Designing a minibinder for a Pseudomonas AraC effector-binding domain

A binder for this site has to cover aromatic and aliphatic side chains while also accommodating the carboxylates and backbone polar groups that lie among them. Covering nonpolar surface is generally favorable, but a polar group that loses its water needs a new partner. The target is an AraC effector-binding domain-containing protein from Pseudomonas, and the binder is a 63-residue minibinder with two helices.

Target sequence: MQPTSTYPLSEPRFEQGDELLIAGLGERFSAGKTQGIVDLWQRFVPYIGRVPGQQGHETFGLCHSPDGEGGFEYLAGVRVSRTDELPSGFTHQRLPARRYLVFRHQGPVNSIHETFAAIFQRWLPQSGLQAADAPEFEYYSADFDPVAGTGWVEVWVPLND

Starting binder sequence: SDELLRLMFAMQAALADMRMMFRAIQKNGGFSEEAQKEFDEFHEDFSKILDEFYDEVERRRNQ

Co-folded model of the target and the binder:
């Protein structure tokens, strides 16, 4: 048995998130067969700043619609105000207003898996809260740049009401 | 084409796998021996991606 994670976590915040409309490129994947997400992001990046209705330049890596057998949908996208005139091949997800637990990742981004482990193996079990069976996402600031050391990435965990 | 972007996206792909592993573990009420083995194999593969990412960041900081 591996020891429980001891990776430091900043104090999370609770967010009562408004409805989110996220548009971008989406595809269905299976656990262990997710390399196609690389191609999905590569295809999406040129659209950032140019998506009709785009609100801000933050980006979302969204997992949703799990099938209970390792399948799920992934959406690389941005927040939008409307879904008319989306480029060919785009899809969207409307996330209802919901409470989230938000962890801002500390340290270099190449340690973000430690943040995931600390959240799900240590923090949540000790908190008495449960992650909802709802879409969850990584949220990247507009100025995220691992070379320059600017910006941030957050892990947004949906909560049961 | 940008090697740093490719590595960052590979990390995002691996994190999607990790999400599915933790979701399954939470639904089953904990780590089974099989789930622990899957996590260990994932961790080894992901560590290689992370090392490459770190090396590329450092290379660019030194230019």

All structures here are modeled, and every effect on binding is a prediction rather than a measurement. Each step changes the best design so far and is compared with it.

Step 1 changes aspartate 17 to leucine in the binder's first helix, and predicted affinity decreases sharply from that of the starting design. Asp17 hydrogen bonds to the target's Thr34 and the backbone of Gly32. A leucine side chain can make neither bond, which probably explains the loss, although the variant cannot be placed reliably on the target.

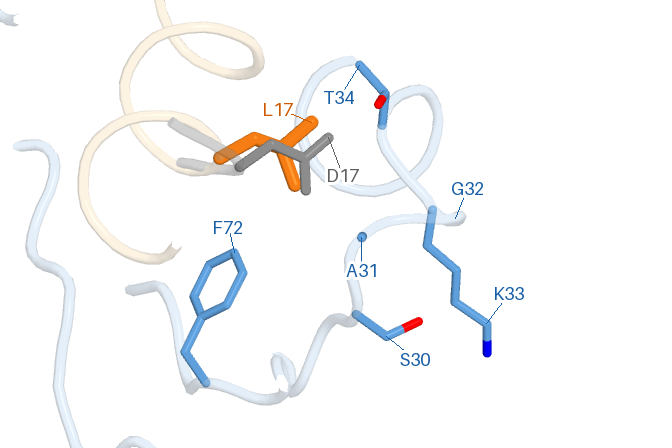
Aspartate 17 to leucine near target Gly32 and Thr34, with the old side chain in gray, the new one in orange and target residues in blue. In every panel, a dashed line is a polar contact in that particular model; some don't hold up in repeat predictions, and the text doesn't count them.

Step 2 combines alanine 13 to valine with tyrosine 54 to isoleucine, and the variant's predicted affinity sinks below that of the best design so far. Ala13, in the first helix, sits against target Thr34 and Ile37, while Tyr54, in the second, rests on target Asn110. Branched valine may crowd the alanine's spot, but there is no dependable model of the new complex, and either substitution could be responsible.

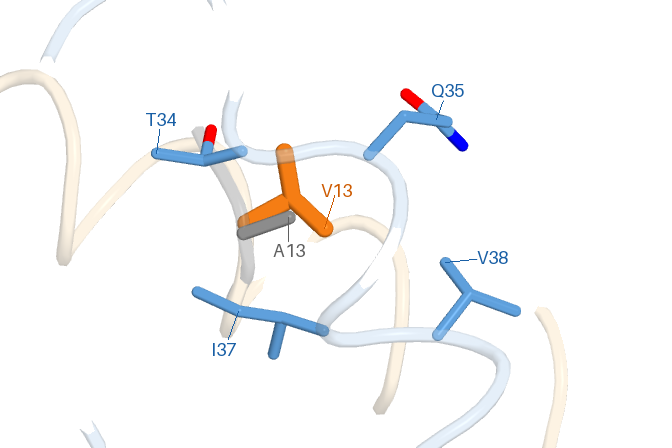
Alanine 13 to valine beside target Thr34, Ile37 and Val38.

In step 3, leucine 4 to glutamate with histidine 43 to glycine makes for a worse predicted binder. Both original residues only graze the target. Glu4 meets target Val147 but brings its negative charge close to Asp145, and Gly43 remains at the fringe of target His113. Charge repulsion is a plausible cost, as is a second helix loosened by glycine.

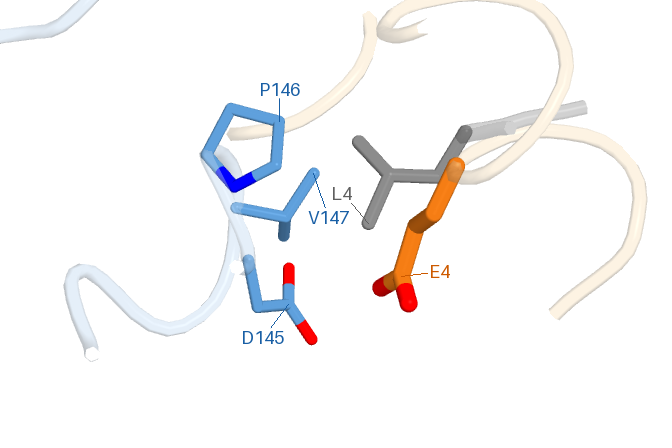
Leucine 4 to glutamate near target Asp145, Pro146 and Val147.

Step 4 changes leucine 15 to lysine and aspartate 17 to glutamate, and as a result computed affinity decreases. Leu15, in the first helix, touches target Ile112, His113, Phe116 and Glu138. Lysine leaves all but Glu138, forming a salt bridge there and a hydrogen bond to target Tyr140, which the binder's Gln12 no longer contacts. Glu17 keeps the aspartate's hydrogen bonds. The lysine's new partners may not repay the cost of burying its charge, though its effect is not isolated.

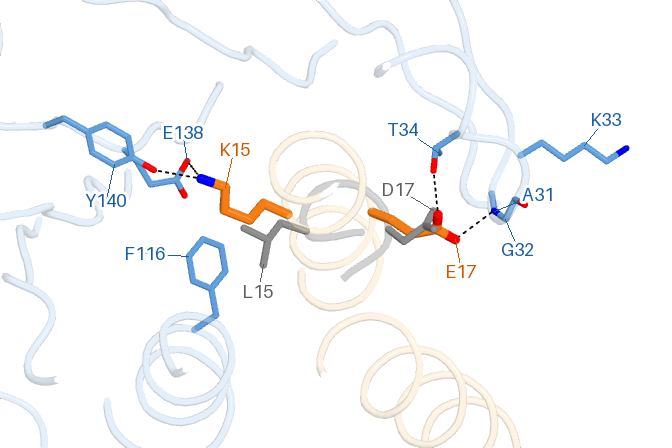
Leucine 15 to lysine and aspartate 17 to glutamate, with target Gly32, Thr34, Phe116, Glu138 and Tyr140.

With phenylalanine 9 to methionine in place in step 5, predicted binding falls. From the first helix, methionine reaches the same target residues as the ring: Val38, Trp41, Gln42 and Val45. The binder's Ala13 loses its packing against target Thr34, but the contacts do not clearly explain the decline.

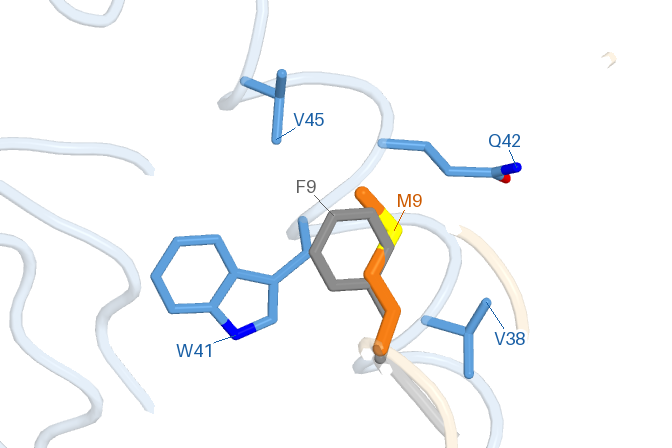
Phenylalanine 9 to methionine against target Val38, Trp41, Gln42 and Val45.

Following phenylalanine 9 to glutamine and alanine 16 to leucine in step 6, modeled affinity decreases greatly. Ala16 lies on the first helix against the rings of target Phe72 and Tyr74, where leucine may not fit, and glutamine brings an amide to a largely nonpolar patch. No trustworthy bound arrangement emerges to support either explanation.

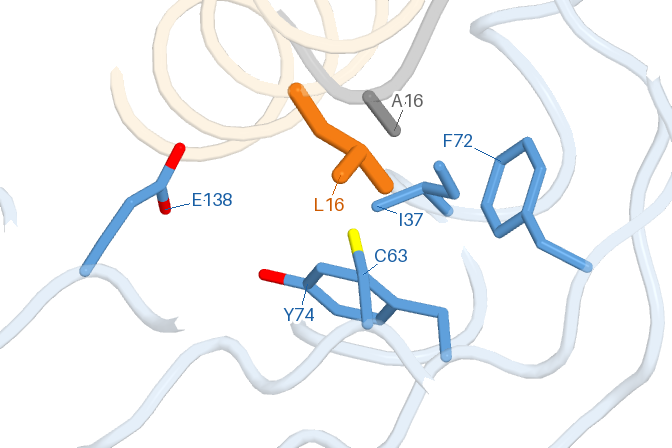
Alanine 16 to leucine among target Ile37, Cys63, Phe72 and Tyr74.

Step 7 changes alanine 16 to glycine alone, and the variant's affinity is predicted to sink below that of the best design so far. Its position on the target is uncertain. Glycine removes the methyl group that meets target Phe72 and Tyr74 and also makes a helix more flexible, so alanine likely provides both fit and rigidity.

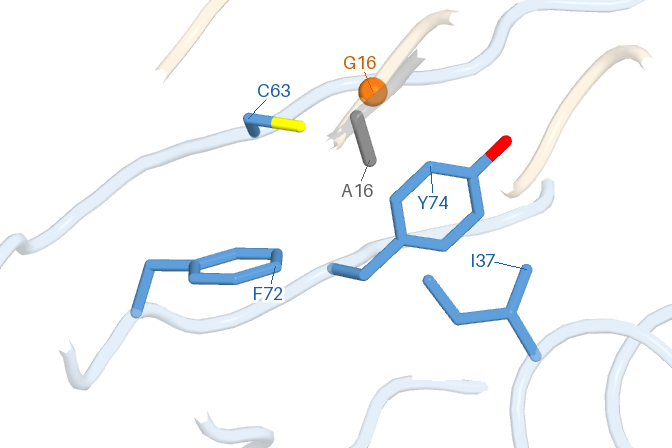
Alanine 16 to glycine beside target Phe72 and Tyr74.

In step 8, glutamine 12 to serine with arginine 23 to asparagine makes for a far worse predicted binder. Both positions are in the first helix. Gln12 lies against target Trp41 and hydrogen bonds to Tyr140. Arg23 touches target Pro66, forms a salt bridge with Asp133 and hydrogen bonds to the backbone of Ala134. The shorter replacements probably fall short of these partners, but the new complex is too uncertain to inspect.

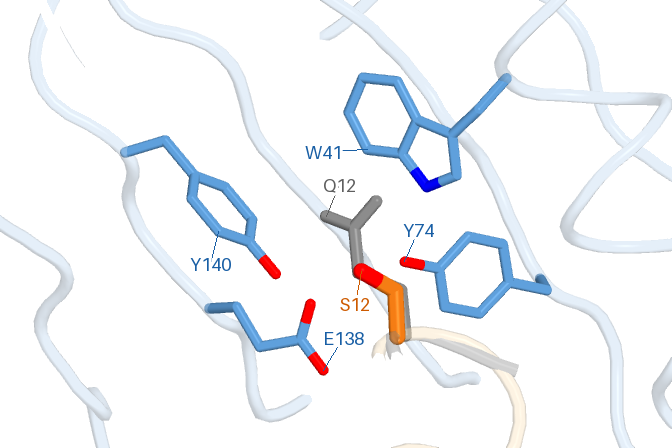
Glutamine 12 to serine near target Trp41, Tyr74, Glu138 and Tyr140.

As a result of phenylalanine 9 to methionine and phenylalanine 39 to tyrosine in step 9, expected affinity decreases. Met9 now misses target Val45. In the second helix, Tyr39 gives up the phenylalanine's contact with target Gln2 and only brushes Ala117 and Gln121. Since the methionine is unfavorable alone, this says little about the tyrosine. The starting design remains the best so far.

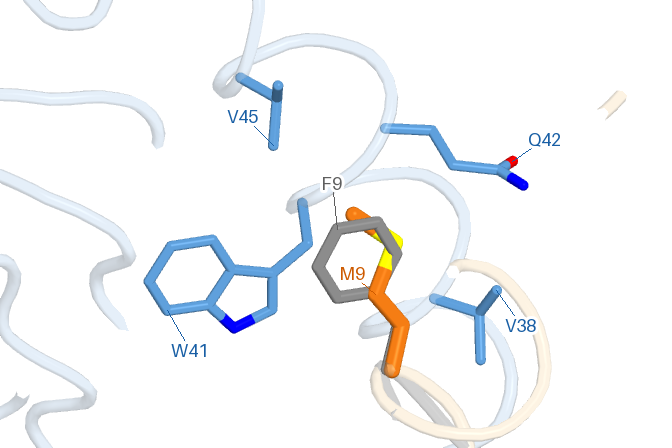
Phenylalanine 9 to methionine, with target Val38, Trp41, Gln42 and Val45.

With glutamine 12 to arginine and aspartate 40 to asparagine in place in step 10, predicted binding rises greatly. Arg12 still lies against target Trp41 and Tyr140, though without the hydrogen bond to Tyr140. Asn40, in the second helix, loses the aspartate's hydrogen bond to target Gln2, and the binder's His43 settles against target His113. These contacts hardly account for so large a gain. Arginine may suit the aromatic rings and nearby Glu138, and both substitutions make the binder less negative toward a site bearing carboxylates. Neither can be credited alone, and both are carried forward.

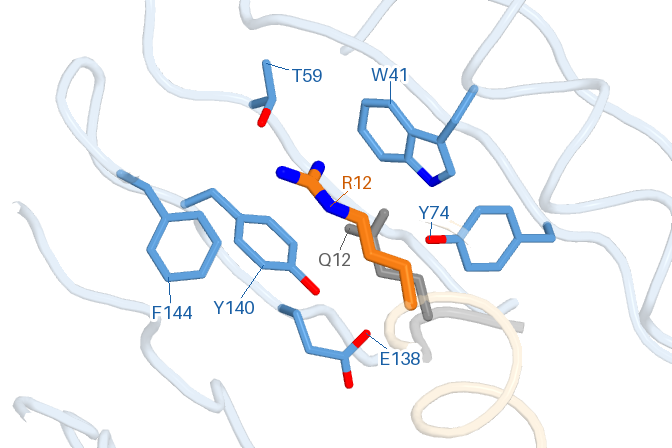
Glutamine 12 to arginine among target Trp41, Tyr74, Glu138 and Tyr140.

Following leucine 15 to alanine and aspartate 17 to serine in step 11, computed affinity is roughly maintained relative to the new best design so far. Ala15 loses target Ile112 but touches Phe116 and Glu138. Ser17 replaces the aspartate's hydrogen bonds with one to the backbone of target Ala31. Unless opposing effects cancel, position 15 seems to tolerate a smaller nonpolar residue, and position 17 another short polar one. The pair is not kept.

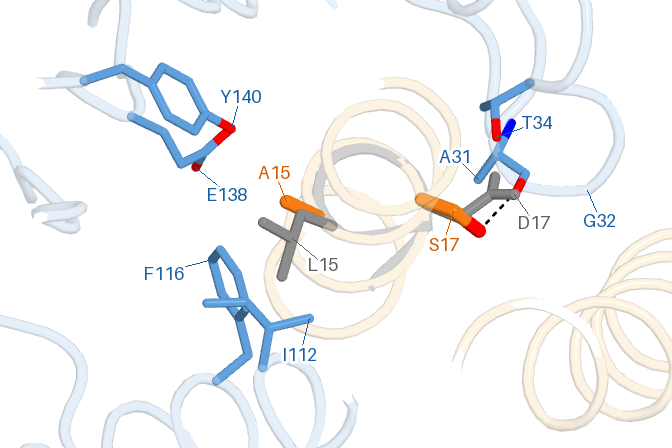
Aspartate 17 to serine and leucine 15 to alanine, with target Ala31, Thr34, Ile112 and Phe116.

Step 12 pairs leucine 4 to glutamate with phenylalanine 22 to serine, and the variant's modeled affinity sinks far below that of the best design so far. Phe22, late in the first helix, covers target Ala117, Phe120 and Gln121, whereas serine reaches only Phe120. Glu4 largely loses the leucine's contact with target Val147. The loss of nonpolar packing probably outweighs a new salt bridge between binder Arg6 and target Asp39.

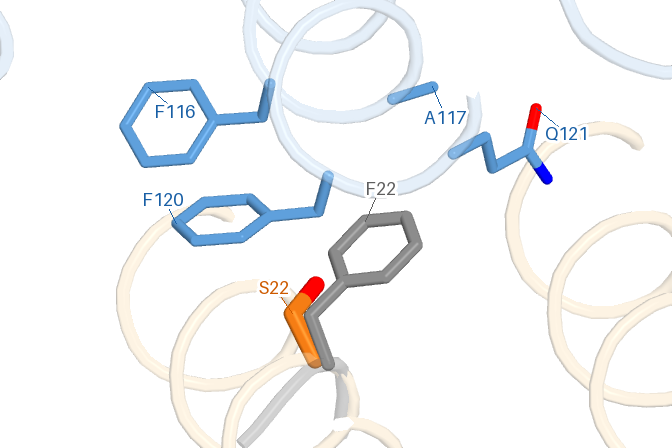
Phenylalanine 22 to serine beside target Ala117, Phe120 and Gln121.

In step 13, phenylalanine 9 to glycine makes for a better predicted binder. The ring's packing against target Val38, Trp41, Gln42 and Val45 disappears, and glycine only skims Ile37 and Val38. Its neighbors gain, however: binder Leu5 meets target Gln42, Arg6 meets target Val38, and Ala13 recovers a backbone hydrogen bond to target Thr34. Removing the side chain may let the helix seat more closely, which a bulky methionine would not allow. Gly9 is carried forward.

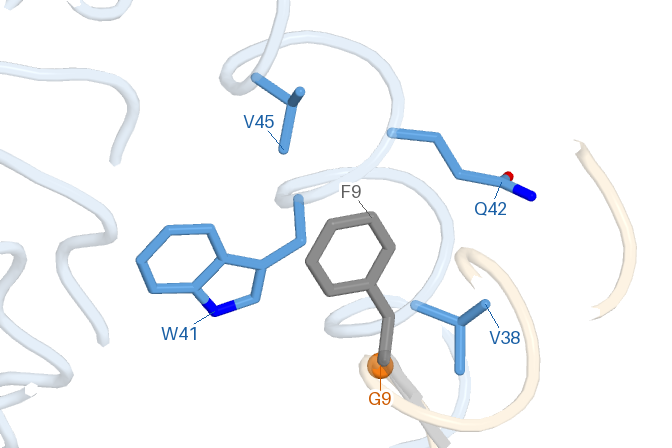
Phenylalanine 9 to glycine opposite target Val38, Trp41, Gln42 and Val45.

As a result of phenylalanine 22 to tryptophan and phenylalanine 53 to leucine in step 14, predicted affinity decreases steeply. In the best design so far, Phe22 touches target Phe120 and Leu124, and the larger tryptophan keeps only Phe120. Leu53, in the second helix, loses the ring's contacts with target Val109 and Pro146. Binder Leu5 and Arg6 also lose their recent gains, so an ill-fitting indole may shift the helix, though this step cannot separate the substitutions.

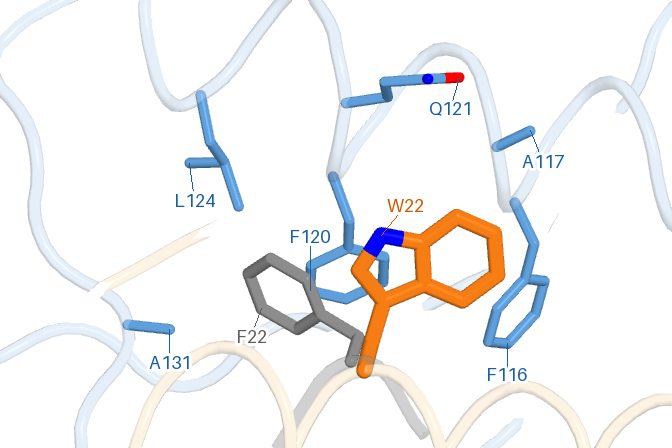
Phenylalanine 22 to tryptophan near target Phe116, Phe120 and Leu124.

With histidine 43 to arginine and serine 47 to asparagine in place in step 15, computed binding falls. His43 rests on target His113 and hydrogen bonds to Glu114, whereas arginine forms a salt bridge with Glu114 and touches Ala117. A turn along the second helix, Asn47 keeps the serine's contact with target His113 and adds a hydrogen bond. The contacts look favorable and do not explain the result.

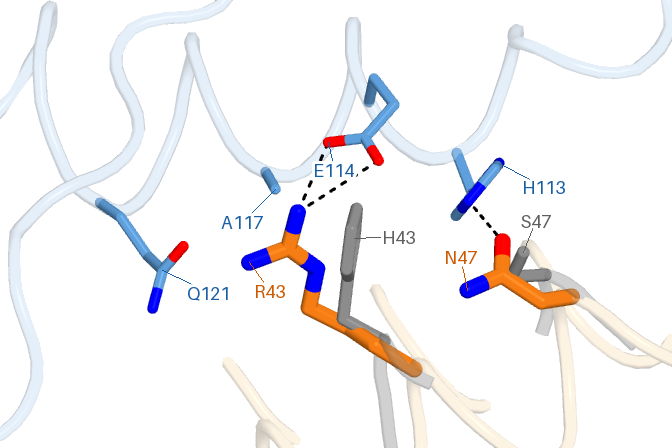
Histidine 43 to arginine and serine 47 to asparagine, with target His113, Glu114 and Ala117.

Following phenylalanine 22 to methionine and arginine 61 to serine in step 16, expected affinity decreases. Met22 keeps target Phe120 but misses Leu124. Near the end of the second helix, Ser61 loses the arginine's hydrogen bonds to the backbone of target Pro146 and Val147. Either loss could account for the decline.

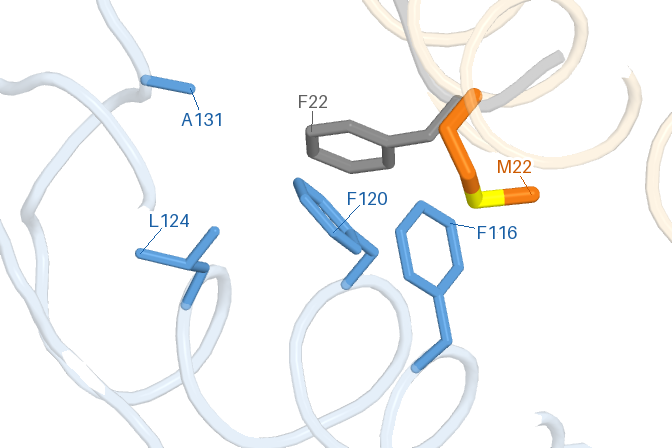
Phenylalanine 22 to methionine beside target Phe120 and Leu124.

Step 17 combines phenylalanine 53 to leucine with tyrosine 54 to aspartate, and the variant's affinity is predicted to rise above that of the best design so far. Leu53 gives up target Pro146 and only grazes Val109. Asp54 stays against target Asn110 and adds a hydrogen bond that tyrosine does not make, while binder Val57 gains contact with target Val147. A short carboxylate suits the asparagine's amide and may underlie the gain, but it is not tried alone. Both substitutions are kept.

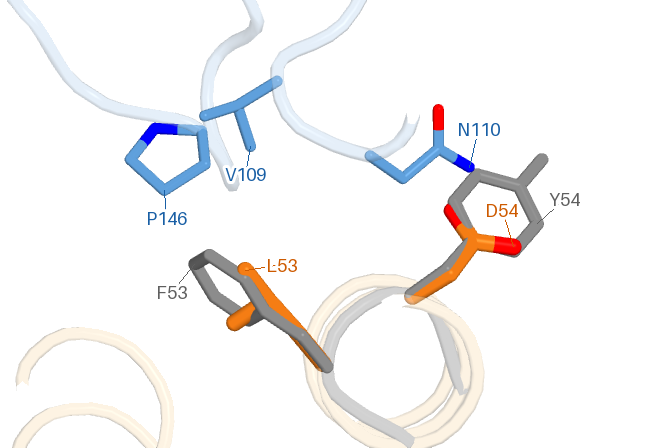
Phenylalanine 53 to leucine and tyrosine 54 to aspartate, with target Val109, Asn110 and Pro146.

The best design overall is the one from step 17, which carries Gly9, Arg12, Asn40, Leu53 and Asp54 and is predicted to bind far better than the start.

Final binder sequence: SDELLRLMGAMRAALADMRMMFRAIQKNGGFSEEAQKEFNEFHEDFSKILDELDDEVERRRNQ

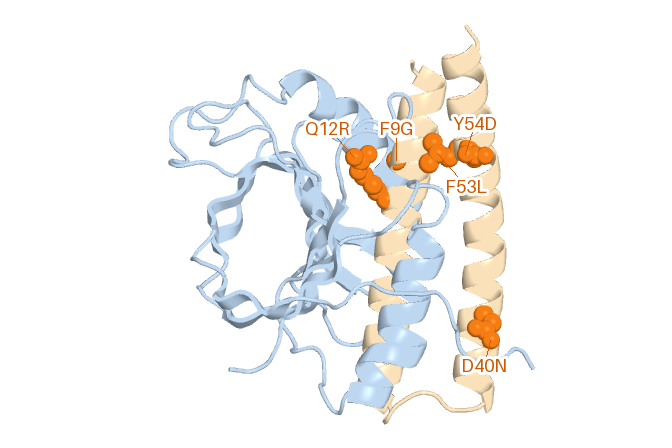
The whole final complex, with the target in pale blue, the binder in pale orange and side chains that differ from the start as orange spheres.

The predictions favor an interface carried mainly by the binder's first helix. They prefer alanine at position 16 against target Phe72 and Tyr74, and probably at 13 against Thr34 and Ile37. Position 17 suits a short hydrogen-bonding side chain beside the target's Gly32 loop, and position 22 suits phenylalanine against Phe120 and Leu124, although its alternatives appear only in paired substitutions. Position 15 accepts leucine or, apparently, alanine, and glycine is favored over phenylalanine at 9. Arg12 beside target Trp41 and Tyr140 is favored together with Asn40. In the final model, binder Arg19 and Arg23 pair with the acidic cluster of target Asp133, Glu136 and Glu138, though Arg19 is never varied.

On the second helix, the predictions favor Asp54 facing target Asn110 in combination with Leu53, and they retain Arg61 against the backbone of target Pro146 and Val147. They argue directly against leucine at 17, glycine at 16 and methionine at 9. With the weaker evidence of paired substitutions, they also discourage larger side chains at 13 and 16, shorter ones at 12 and 23, lysine at 15, and glutamate at 4 near the target's Asp145.